# Substitutions in a minibinder against a 3'-5' exonuclease

Our target is a 3'-5' exonuclease from an Acholeplasmataceae bacterium.

Target sequence: MRYITIDFETANQNLDSACSIGMVIVDDDKVDIRKYLINPNQPFAYSNTLIHGITYEDVKDYPTFKEVWEEIKNEFTNSIVYAHNAPFDMSVLKACINHYNLELPSFKYGCTLQIARRLWKDELVNFRLSTISNFLELKHNHHNALSDALVCVEIINRGMRVMQVDDDQALYKQLGLKHKVL

Starting binder sequence: MIEIDGIEYTLEVEKTNKGKLATYIIRVQEFGKPSTMELVLTIDADESDEAVLDIIKLVIEVMRRRR

Computed backbone of the complex, before any changes:
């Protein structure tokens, strides 16, 4: 079983303003966890910085999305990609790719918000990752940069246990969900 | 050695720097079990040891729940 969870943070309202990406690559018992800071070459809105804590000073000397994408792009085409509220993260990815005139990849993707909604519709007041993390009793909330991608992994793990299936594809199918293609 | 919810783990850690990033290779052994888990963490080289350890603990917690 191999899949990826991702989380983008953006500097401002522009979809091409990604300033970080967190990734978790799950490959059976091997886990590859990555956090990249990204220089969007764009101003940071105060409201965005309040949410994720990233400022222009933090990223000004870091690579752009073009360099980061070259490092990570092959991971996306080798796996199904999951994000919490995946339409947002896929829109960010596409906007960044278009901004730098890069080749648009093709890969399947799914949404952990949809998984959580199918599993816990009547048990949760909302499907924010913080609400789900508390419900799942994750005891470590110390590093926000990767925590969202790791909570997505736990959503998949708990879903597989509840639905008594042994991989993410079987889980998605049993919940009546269909992966989309980028 | 670390402890998560009363379970003891032994960590074997290798660190390599590349530019502004560090890559950690972590082999995790649960006490009393023969199998190991491998974690690879790529993160800003300036991250404190405490922050890195907190991430490793969270990963172990998440991955052990697959059973």
């Amino acid at each position: 079983m191999r899949y990826i969870t991702i989380d983008f943070e953006t500097a401002n309202q522009n979809l091409d303003s990604a300033c970080s990406i967190g990734m978790v690559i799950v490959d059976d018992d091997k886990v590859d966890i990555r956090k990249y800071l990204i220089n969007p070459n764009q101003p940071f809105a105060y409201s965005n910085t309040l949410i994720h804590g990233i400022t222009y000073e933090d990223v000004k000397d870091y690579p752009t999305f073009k360099e980061v994408w070259e490092e990570i792009k092959n991971e996306f085409t080798n796996s199904i990609v999951y994000a919490h509220n995946a339409p947002f993260d896929m829109s960010v990815l596409k906007a960044c790719i278009n901004h730098y005139n890069l080749e648009l990849p093709s890969f399947k993707y799914g949404c952990t918000l949809q998984i959580a909604r199918r599993l816990w519709k009547d048990e949760l007041v909302n499907f924010r990752l913080s609400t789900i993390s508390n419900f799942l009793e994750l005891k470590h909330n110390h590093h926000n940069a990767l925590s969202d991608a790791l909570v997505c992994v736990e959503i998949i793990n708990r879903g597989m246990r509840v639905m008594q299936v042994d991989d993410d594809q079987a889980l998605y199918k049993q919940l009546g969900l269909k992966h989309k293609v980028l | 050695m670390i402890e998560i919810d009363g379970i003891e783990y032994t960590l074997e850690v290798e660190k390599t720097n590349k530019g502004k990033l560090a890559t950690y290779i972590i082999r995790v052994q649960e006490f009393g079990k023969p199998s190991t888990m491998e974690l690879v963490l790529t993160i800003d080289a300036d991250e404190s040891d405490e922050a890195v350890l907190d991430i490793i603990k969270l990963v172990i917690e998440v991955m052990r729940r697959r059973r």

Every structure and outcome we discuss comes from prediction, and none from measurement.

## Phenylalanine in place of Val62

We begin on the binder's helix, with phenylalanine in place of Val62. The valine rests against Val153 and Glu154 on a target helix, and its backbone forms a hydrogen bond with the target's Asn157.

The modelled interface deteriorates, so the starting design remains the running best. The ring reaches the target's Leu138 and Leu150 and keeps Glu154, but gives up Val153 and the bond to Asn157. The binder's Arg65 also stops leaning on Glu154. A plausible reading is that the ring is too bulky to settle where valine sits.

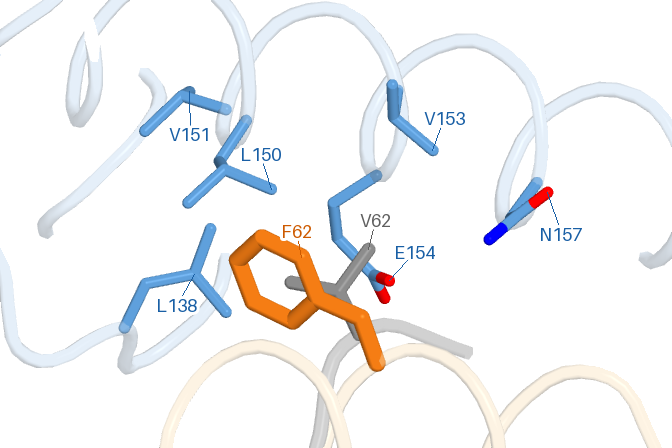
Phenylalanine (orange) in place of the binder's Val62 (gray), with target residues in blue, including Leu138, Leu150, Val153 and Glu154. Here and below, any dashes link polar atoms that lie close in one sampled model; the description keeps to bonds found in a majority of the models.

## Asparagine in place of Glu38, isoleucine in place of Leu58

This variant has asparagine in place of Glu38 and isoleucine in place of Leu58. Glu38, on the binder's fourth strand, pairs its backbone with that of the target's Val31. Leu58, on the helix, lies against the target's His140 and Leu150.

Predicted affinity holds about level, and neither substitution is kept. Both new residues have the same partners as the old ones. That makes chemical sense: backbone pairing can survive a change of side chain, and isoleucine offers the same hydrophobic bulk as leucine.

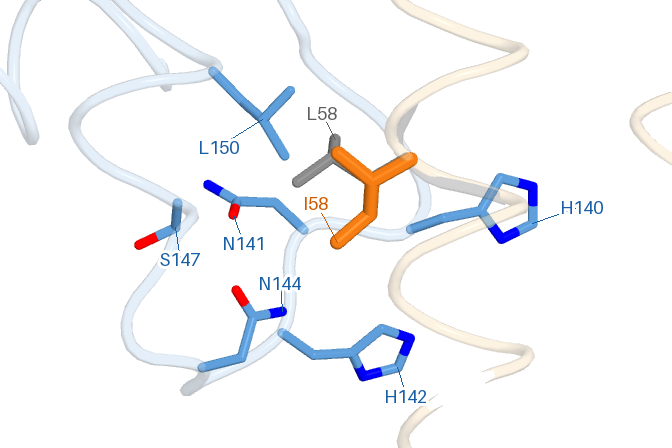
Isoleucine in place of the binder's Leu58, with target residues including His140, Asn141, His142 and Leu150.

## Alanine in place of Thr42

Now consider alanine in place of Thr42, farther along that strand. The threonine makes backbone hydrogen bonds with the target's Ile33 and Lys35 and touches Arg34 between them.

This variant is a far poorer predicted binder, and we leave it behind. Yet alanine makes the same bonds and still touches Arg34, so the contacts do not explain the drop. Threonine branches at its beta carbon, next to the backbone, a shape that suits strands. Perhaps alanine holds the strand less firmly or covers less of the arginine.

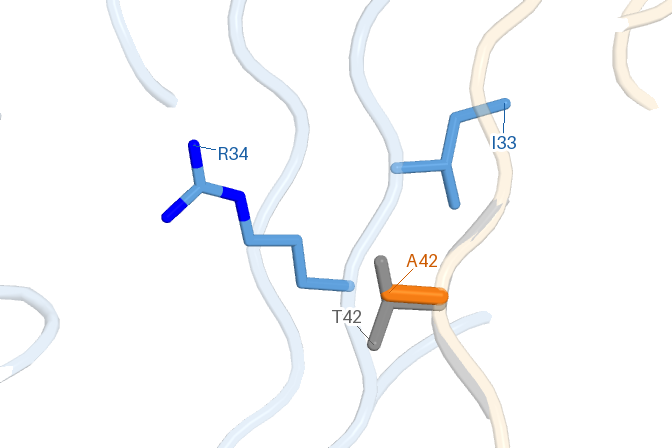
Alanine in place of the binder's Thr42, beside the target's Ile33 and Arg34.

## Isoleucine in place of Val62

We return to the helix with isoleucine in place of Val62. Recall that valine touches the target's Val153 and Glu154, with a backbone bond to Asn157.

Predicted affinity rises, and this variant becomes the running best. Isoleucine keeps Val153 and Glu154 and adds the target's Leu150. Elsewhere, the binder's Ile4 meets the target's His140, its Leu58 meets the target's Asn141, and its Glu61 bonds to the backbone of His140.

As with phenylalanine, the Asn157 bond disappears, as does the packing of the binder's Arg65 against Glu154, so those losses cannot separate the two variants. More likely, one extra carbon is enough to reach Leu150 without leaving Val153.

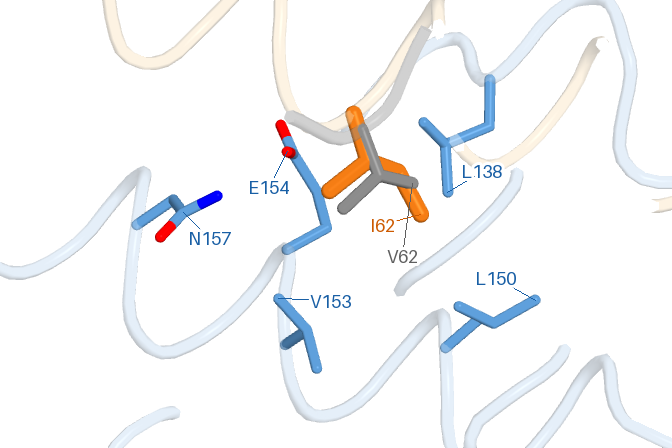
Isoleucine in place of the binder's Val62, among the target's Leu138, Leu150, Val153, Glu154 and Asn157.

## Aspartate in place of Glu12

With Ile62 carried forward, we look at aspartate in place of Glu12. This glutamate sits on the binder's second strand and has no lasting contact with the target.

The calculation has no real preference, and Glu12 stays. Aspartate finds no target partner either. Shortening a side chain away from the interface, while keeping its charge, probably changes little that the target can sense.

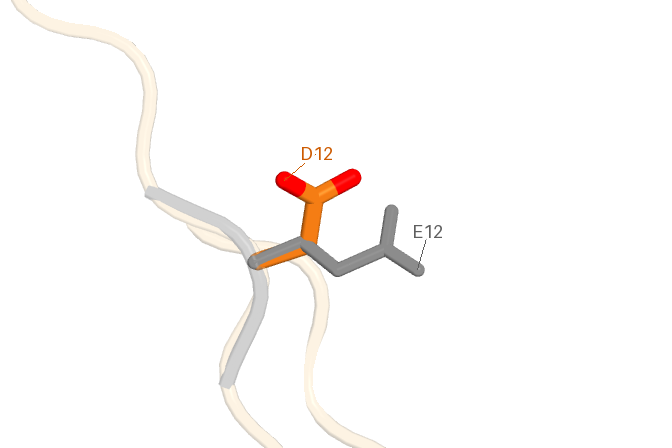
Aspartate in place of the binder's Glu12, with no target residue near enough to draw.

## Leucine in place of Met37, isoleucine in place of Leu39

Here the fourth strand takes leucine in place of Met37 and isoleucine in place of Leu39. The methionine only grazes the target's Asp29, while Leu39 sits against the target's Val31.

The modelled interface improves, and both substitutions join the running best. Leu37 makes fuller contact with Asp29, whereas Ile39 just brushes the target's Val31 and Ile33. Look also at the binder's Glu38 between them: it gains a backbone bond to Asp29 and contact with the target's Lys30. Farther away, the binder's Asp5 comes to rest on the target's His140.

The likely benefit is a longer stretch of backbone pairing. Because the substitutions arrive together, we cannot credit either one alone.

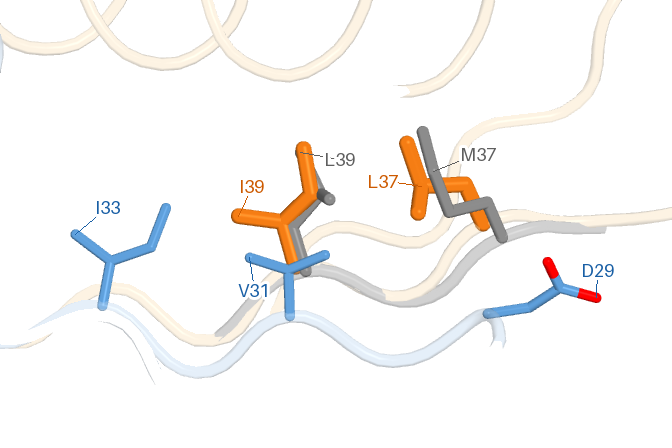
Leucine in place of Met37 and isoleucine in place of Leu39 on the binder, opposite the target's Asp29, Val31 and Ile33.

## Threonine in place of Val40

In the middle of that strand comes threonine in place of Val40. The valine pairs through its backbone with the target's Val31 and Ile33 and lies against Asp32.

The modelled interface is essentially unchanged, so we retain valine. Threonine preserves all of those contacts. The two side chains have nearly the same branched shape, and the added hydroxyl apparently brings neither benefit nor cost.

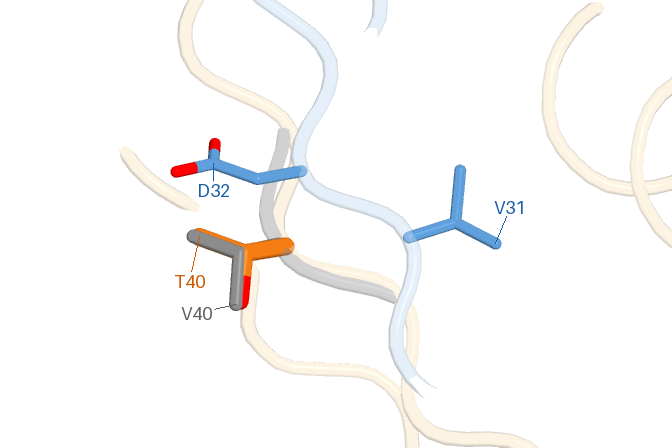
Threonine in place of the binder's Val40, beside the target's Val31 and Asp32.

## Isoleucine in place of Thr36 and of Leu41

Next we have isoleucine in place of both Thr36 and Leu41. Thr36, in the loop before the binder's fourth strand, makes glancing contact with the target's Asp29. Leu41, within the strand, rests on the target's Ile33.

This variant is expected to bind about as well as the running best, and the pair is set aside. Ile36 still only skims Asp29, and Ile41 still meets Ile33. Each substitution could be neutral, or their effects could cancel.

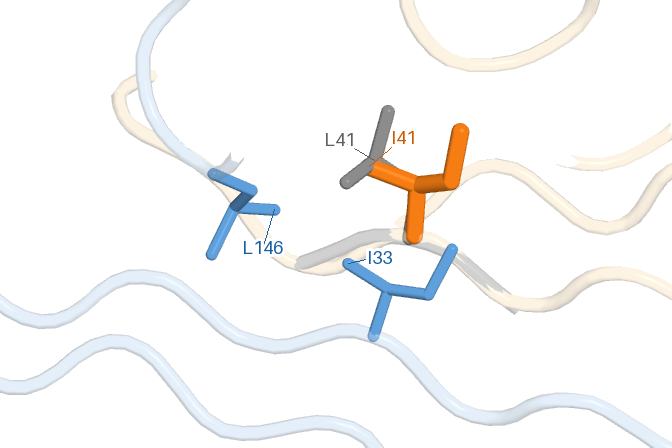
Isoleucine in place of the binder's Leu41 in the paired variant, with the target's Ile33 and Leu146.

## Isoleucine in place of Leu41

Now take isoleucine in place of Leu41 by itself. The leucine's partner, again, is the target's Ile33.

Predicted affinity hardly moves, and leucine remains. Isoleucine maintains the contact with Ile33, which suggests that this hydrophobic spot accepts either branching pattern.

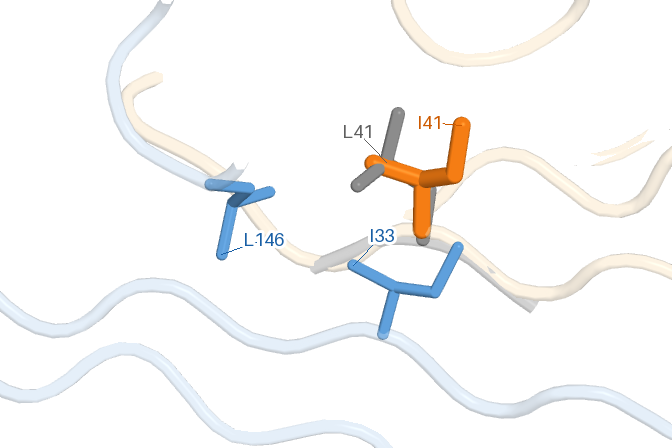
Isoleucine in place of the binder's Leu41 alone, with the target's Ile33 and Leu146.

## Serine in place of Ile25

On the binder's third strand we have serine in place of Ile25, a residue with no persistent target contact.

The variant is neither favored nor disfavored by the calculation, and it is not carried forward. Serine does not engage the target either, which may be why so marked a chemical change passes unnoticed. That does not tell us whether the binder's own fold is equally stable.

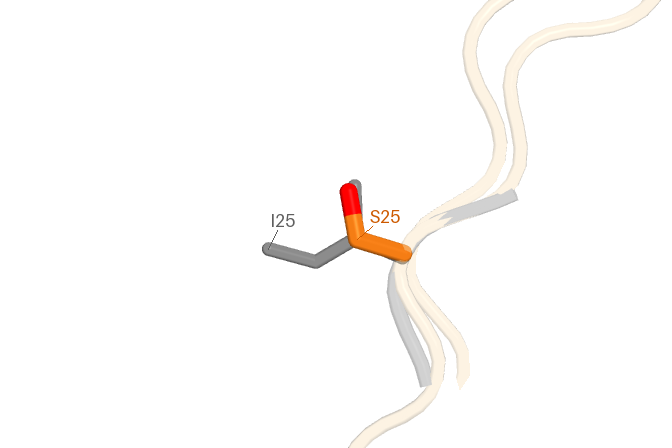
Serine in place of the binder's Ile25, with no target residue close enough to show.

## Isoleucine in place of Thr36

Here is isoleucine in place of Thr36 on its own, at the loop position that lightly touches the target's Asp29.

We get a comparable predicted binder, and the running best stands. Isoleucine's contact with Asp29 is just as faint, so its hydrophobic surface probably has little to cover. We can now say that the substitutions at binder positions 36 and 41 are about neutral both separately and together.

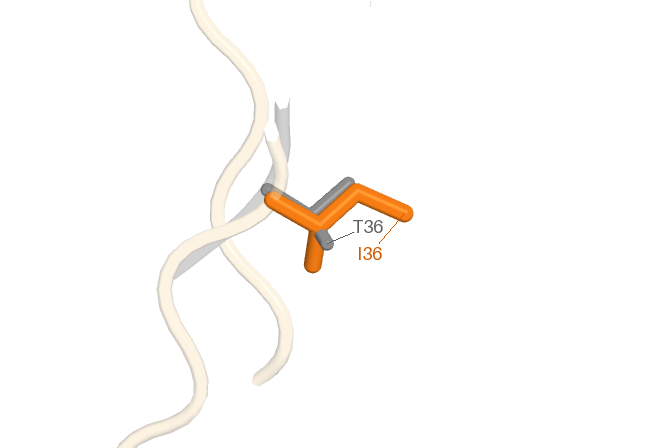
Isoleucine in place of the binder's Thr36, with no target residue within drawing distance.

## Tyrosine in place of Val40, alanine in place of Ile55

This variant combines tyrosine in place of Val40 with alanine in place of Ile55. Val40 has its backbone bonds to the target's Val31 and Ile33 and its contact with Asp32. Ile55, on the binder's helix, brushes the target's Asn144, Leu146 and Leu150.

The combination is expected to be a weaker binder and is dropped. Tyr40 keeps valine's contacts, while Ala55 grazes the target's Ile33 and Leu146. The binder's Ile39 and Thr42 gain contact with the target's Ile33 and Tyr36, respectively, but its Ile4 and Asp5 lose their hold on the target's His140, including a hydrogen bond from Asp5.

Perhaps the smaller alanine lets the binder shift, or tyrosine suits the strand less well than a beta-branched residue. This variant cannot tell us which.

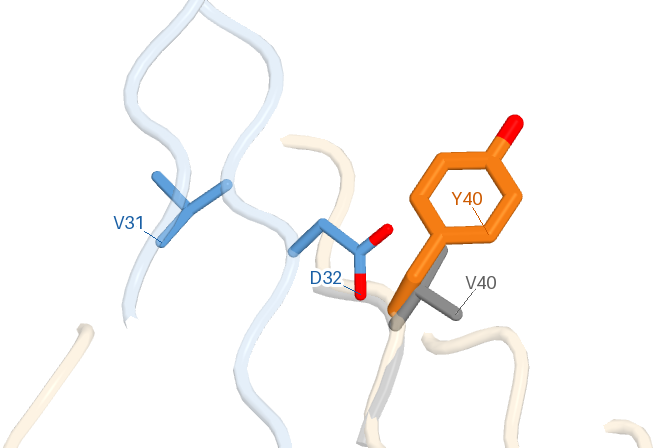
Tyrosine in place of the binder's Val40, beside the target's Val31 and Asp32.

## Serine in place of Asp44

Toward the end of the fourth strand, we have serine in place of Asp44. The aspartate forms a hydrogen bond with Tyr62 in a target loop.

There is little change in predicted affinity, and we keep aspartate. Serine bonds to the same tyrosine, so a polar group seems sufficient here, with no need for a negative charge.

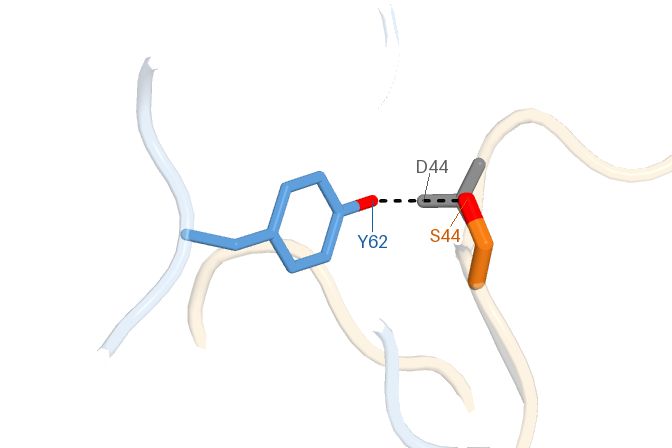
Serine in place of the binder's Asp44, with the target's Tyr62.

## Valine in place of Lys57, methionine in place of Arg66

On the helix, consider valine in place of Lys57 together with methionine in place of Arg66. The lysine lies against the target's His140. The arginine bonds to the backbone of the target's Asp28, forms a salt bridge with Asp29 and touches Asn157.

Predicted affinity falls, so neither substitution is kept. Val57 has no steady partner on the target, and Met66 retains only Asn157. The binder's Ile4 and Asp5 also let go of His140.

Methionine cannot supply arginine's charge or hydrogen bond donors to that acidic loop, and valine may be too short to reach the histidine. Either loss, or both, could be responsible.

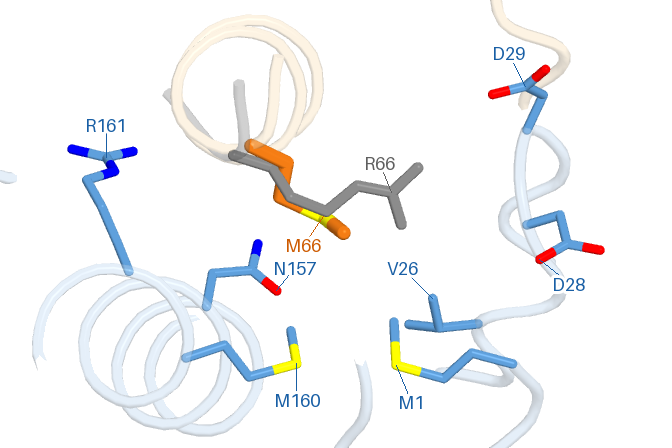
Methionine in place of the binder's Arg66, with target residues including Asp28, Asp29 and Asn157.

## Glutamine in place of Arg65

Next door we have glutamine in place of Arg65. This arginine bonds to the backbone of the target's Leu136, forms a salt bridge with Glu154 and has a backbone hydrogen bond to Arg161. It also sits near the target's positively charged Arg158.

The modelled interface comes out about even, and Arg65 stays. Glutamine has only a hydrogen bond to Arg161, and the binder's Arg66 loses its salt bridge to the target's Asp29. Relief from repulsion by Arg158 may offset the lost attractions.

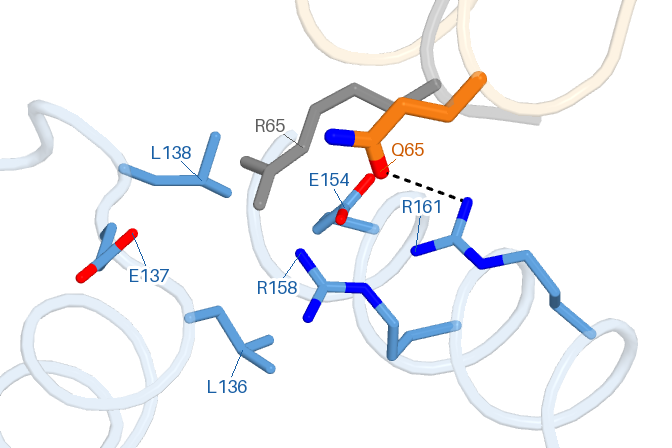
Glutamine in place of the binder's Arg65, with target residues including Leu136, Glu154, Arg158 and Arg161.

## Leucine in place of Met37, isoleucine in place of Leu39 and of Val62

The best design overall carries these three substitutions. It is a far better predicted binder than the starting design, and its interface is modelled with confidence.

Final binder sequence: MIEIDGIEYTLEVEKTNKGKLATYIIRVQEFGKPSTLEIVLTIDADESDEAVLDIIKLVIEIMRRRR

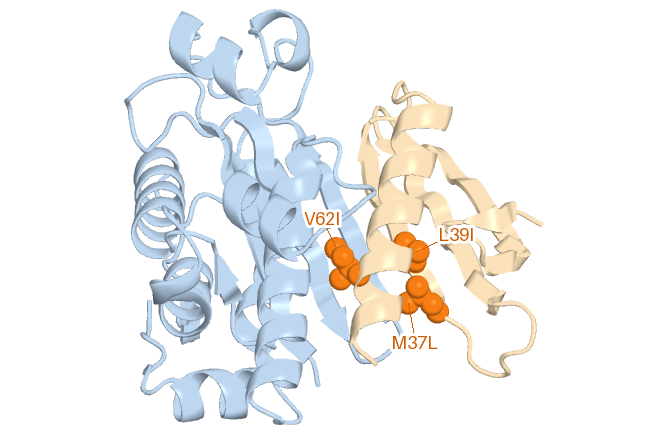
The whole final complex, with the target pale blue, the binder pale orange, and the binder's substituted side chains Leu37, Ile39 and Ile62 as orange spheres.

So what does this target want? The predictions favor a binder strand whose positions 38, 40 and 42 pair with the target's backbone from Asp29 to Lys35. They favor Leu37 and Ile39 together, and strongly prefer threonine to alanine at 42. There is room for valine or threonine at 40, leucine or isoleucine at 41, and aspartate or serine at 44.

On the binder's helix, they favor aliphatic side chains at 58, 59 and 62 around the target's Leu150. At 62, isoleucine does better than valine, and phenylalanine is one to avoid.

Around the edges, the favored design holds the target's His140 with binder residues including Ile4, Asp5, Lys57 and Glu61, and offers Arg66 to the target's Asp28 and Asp29. The predictions argue against combining Tyr40 with Ala55, or Val57 with Met66, and both of those pairs loosen the modelled hold on His140.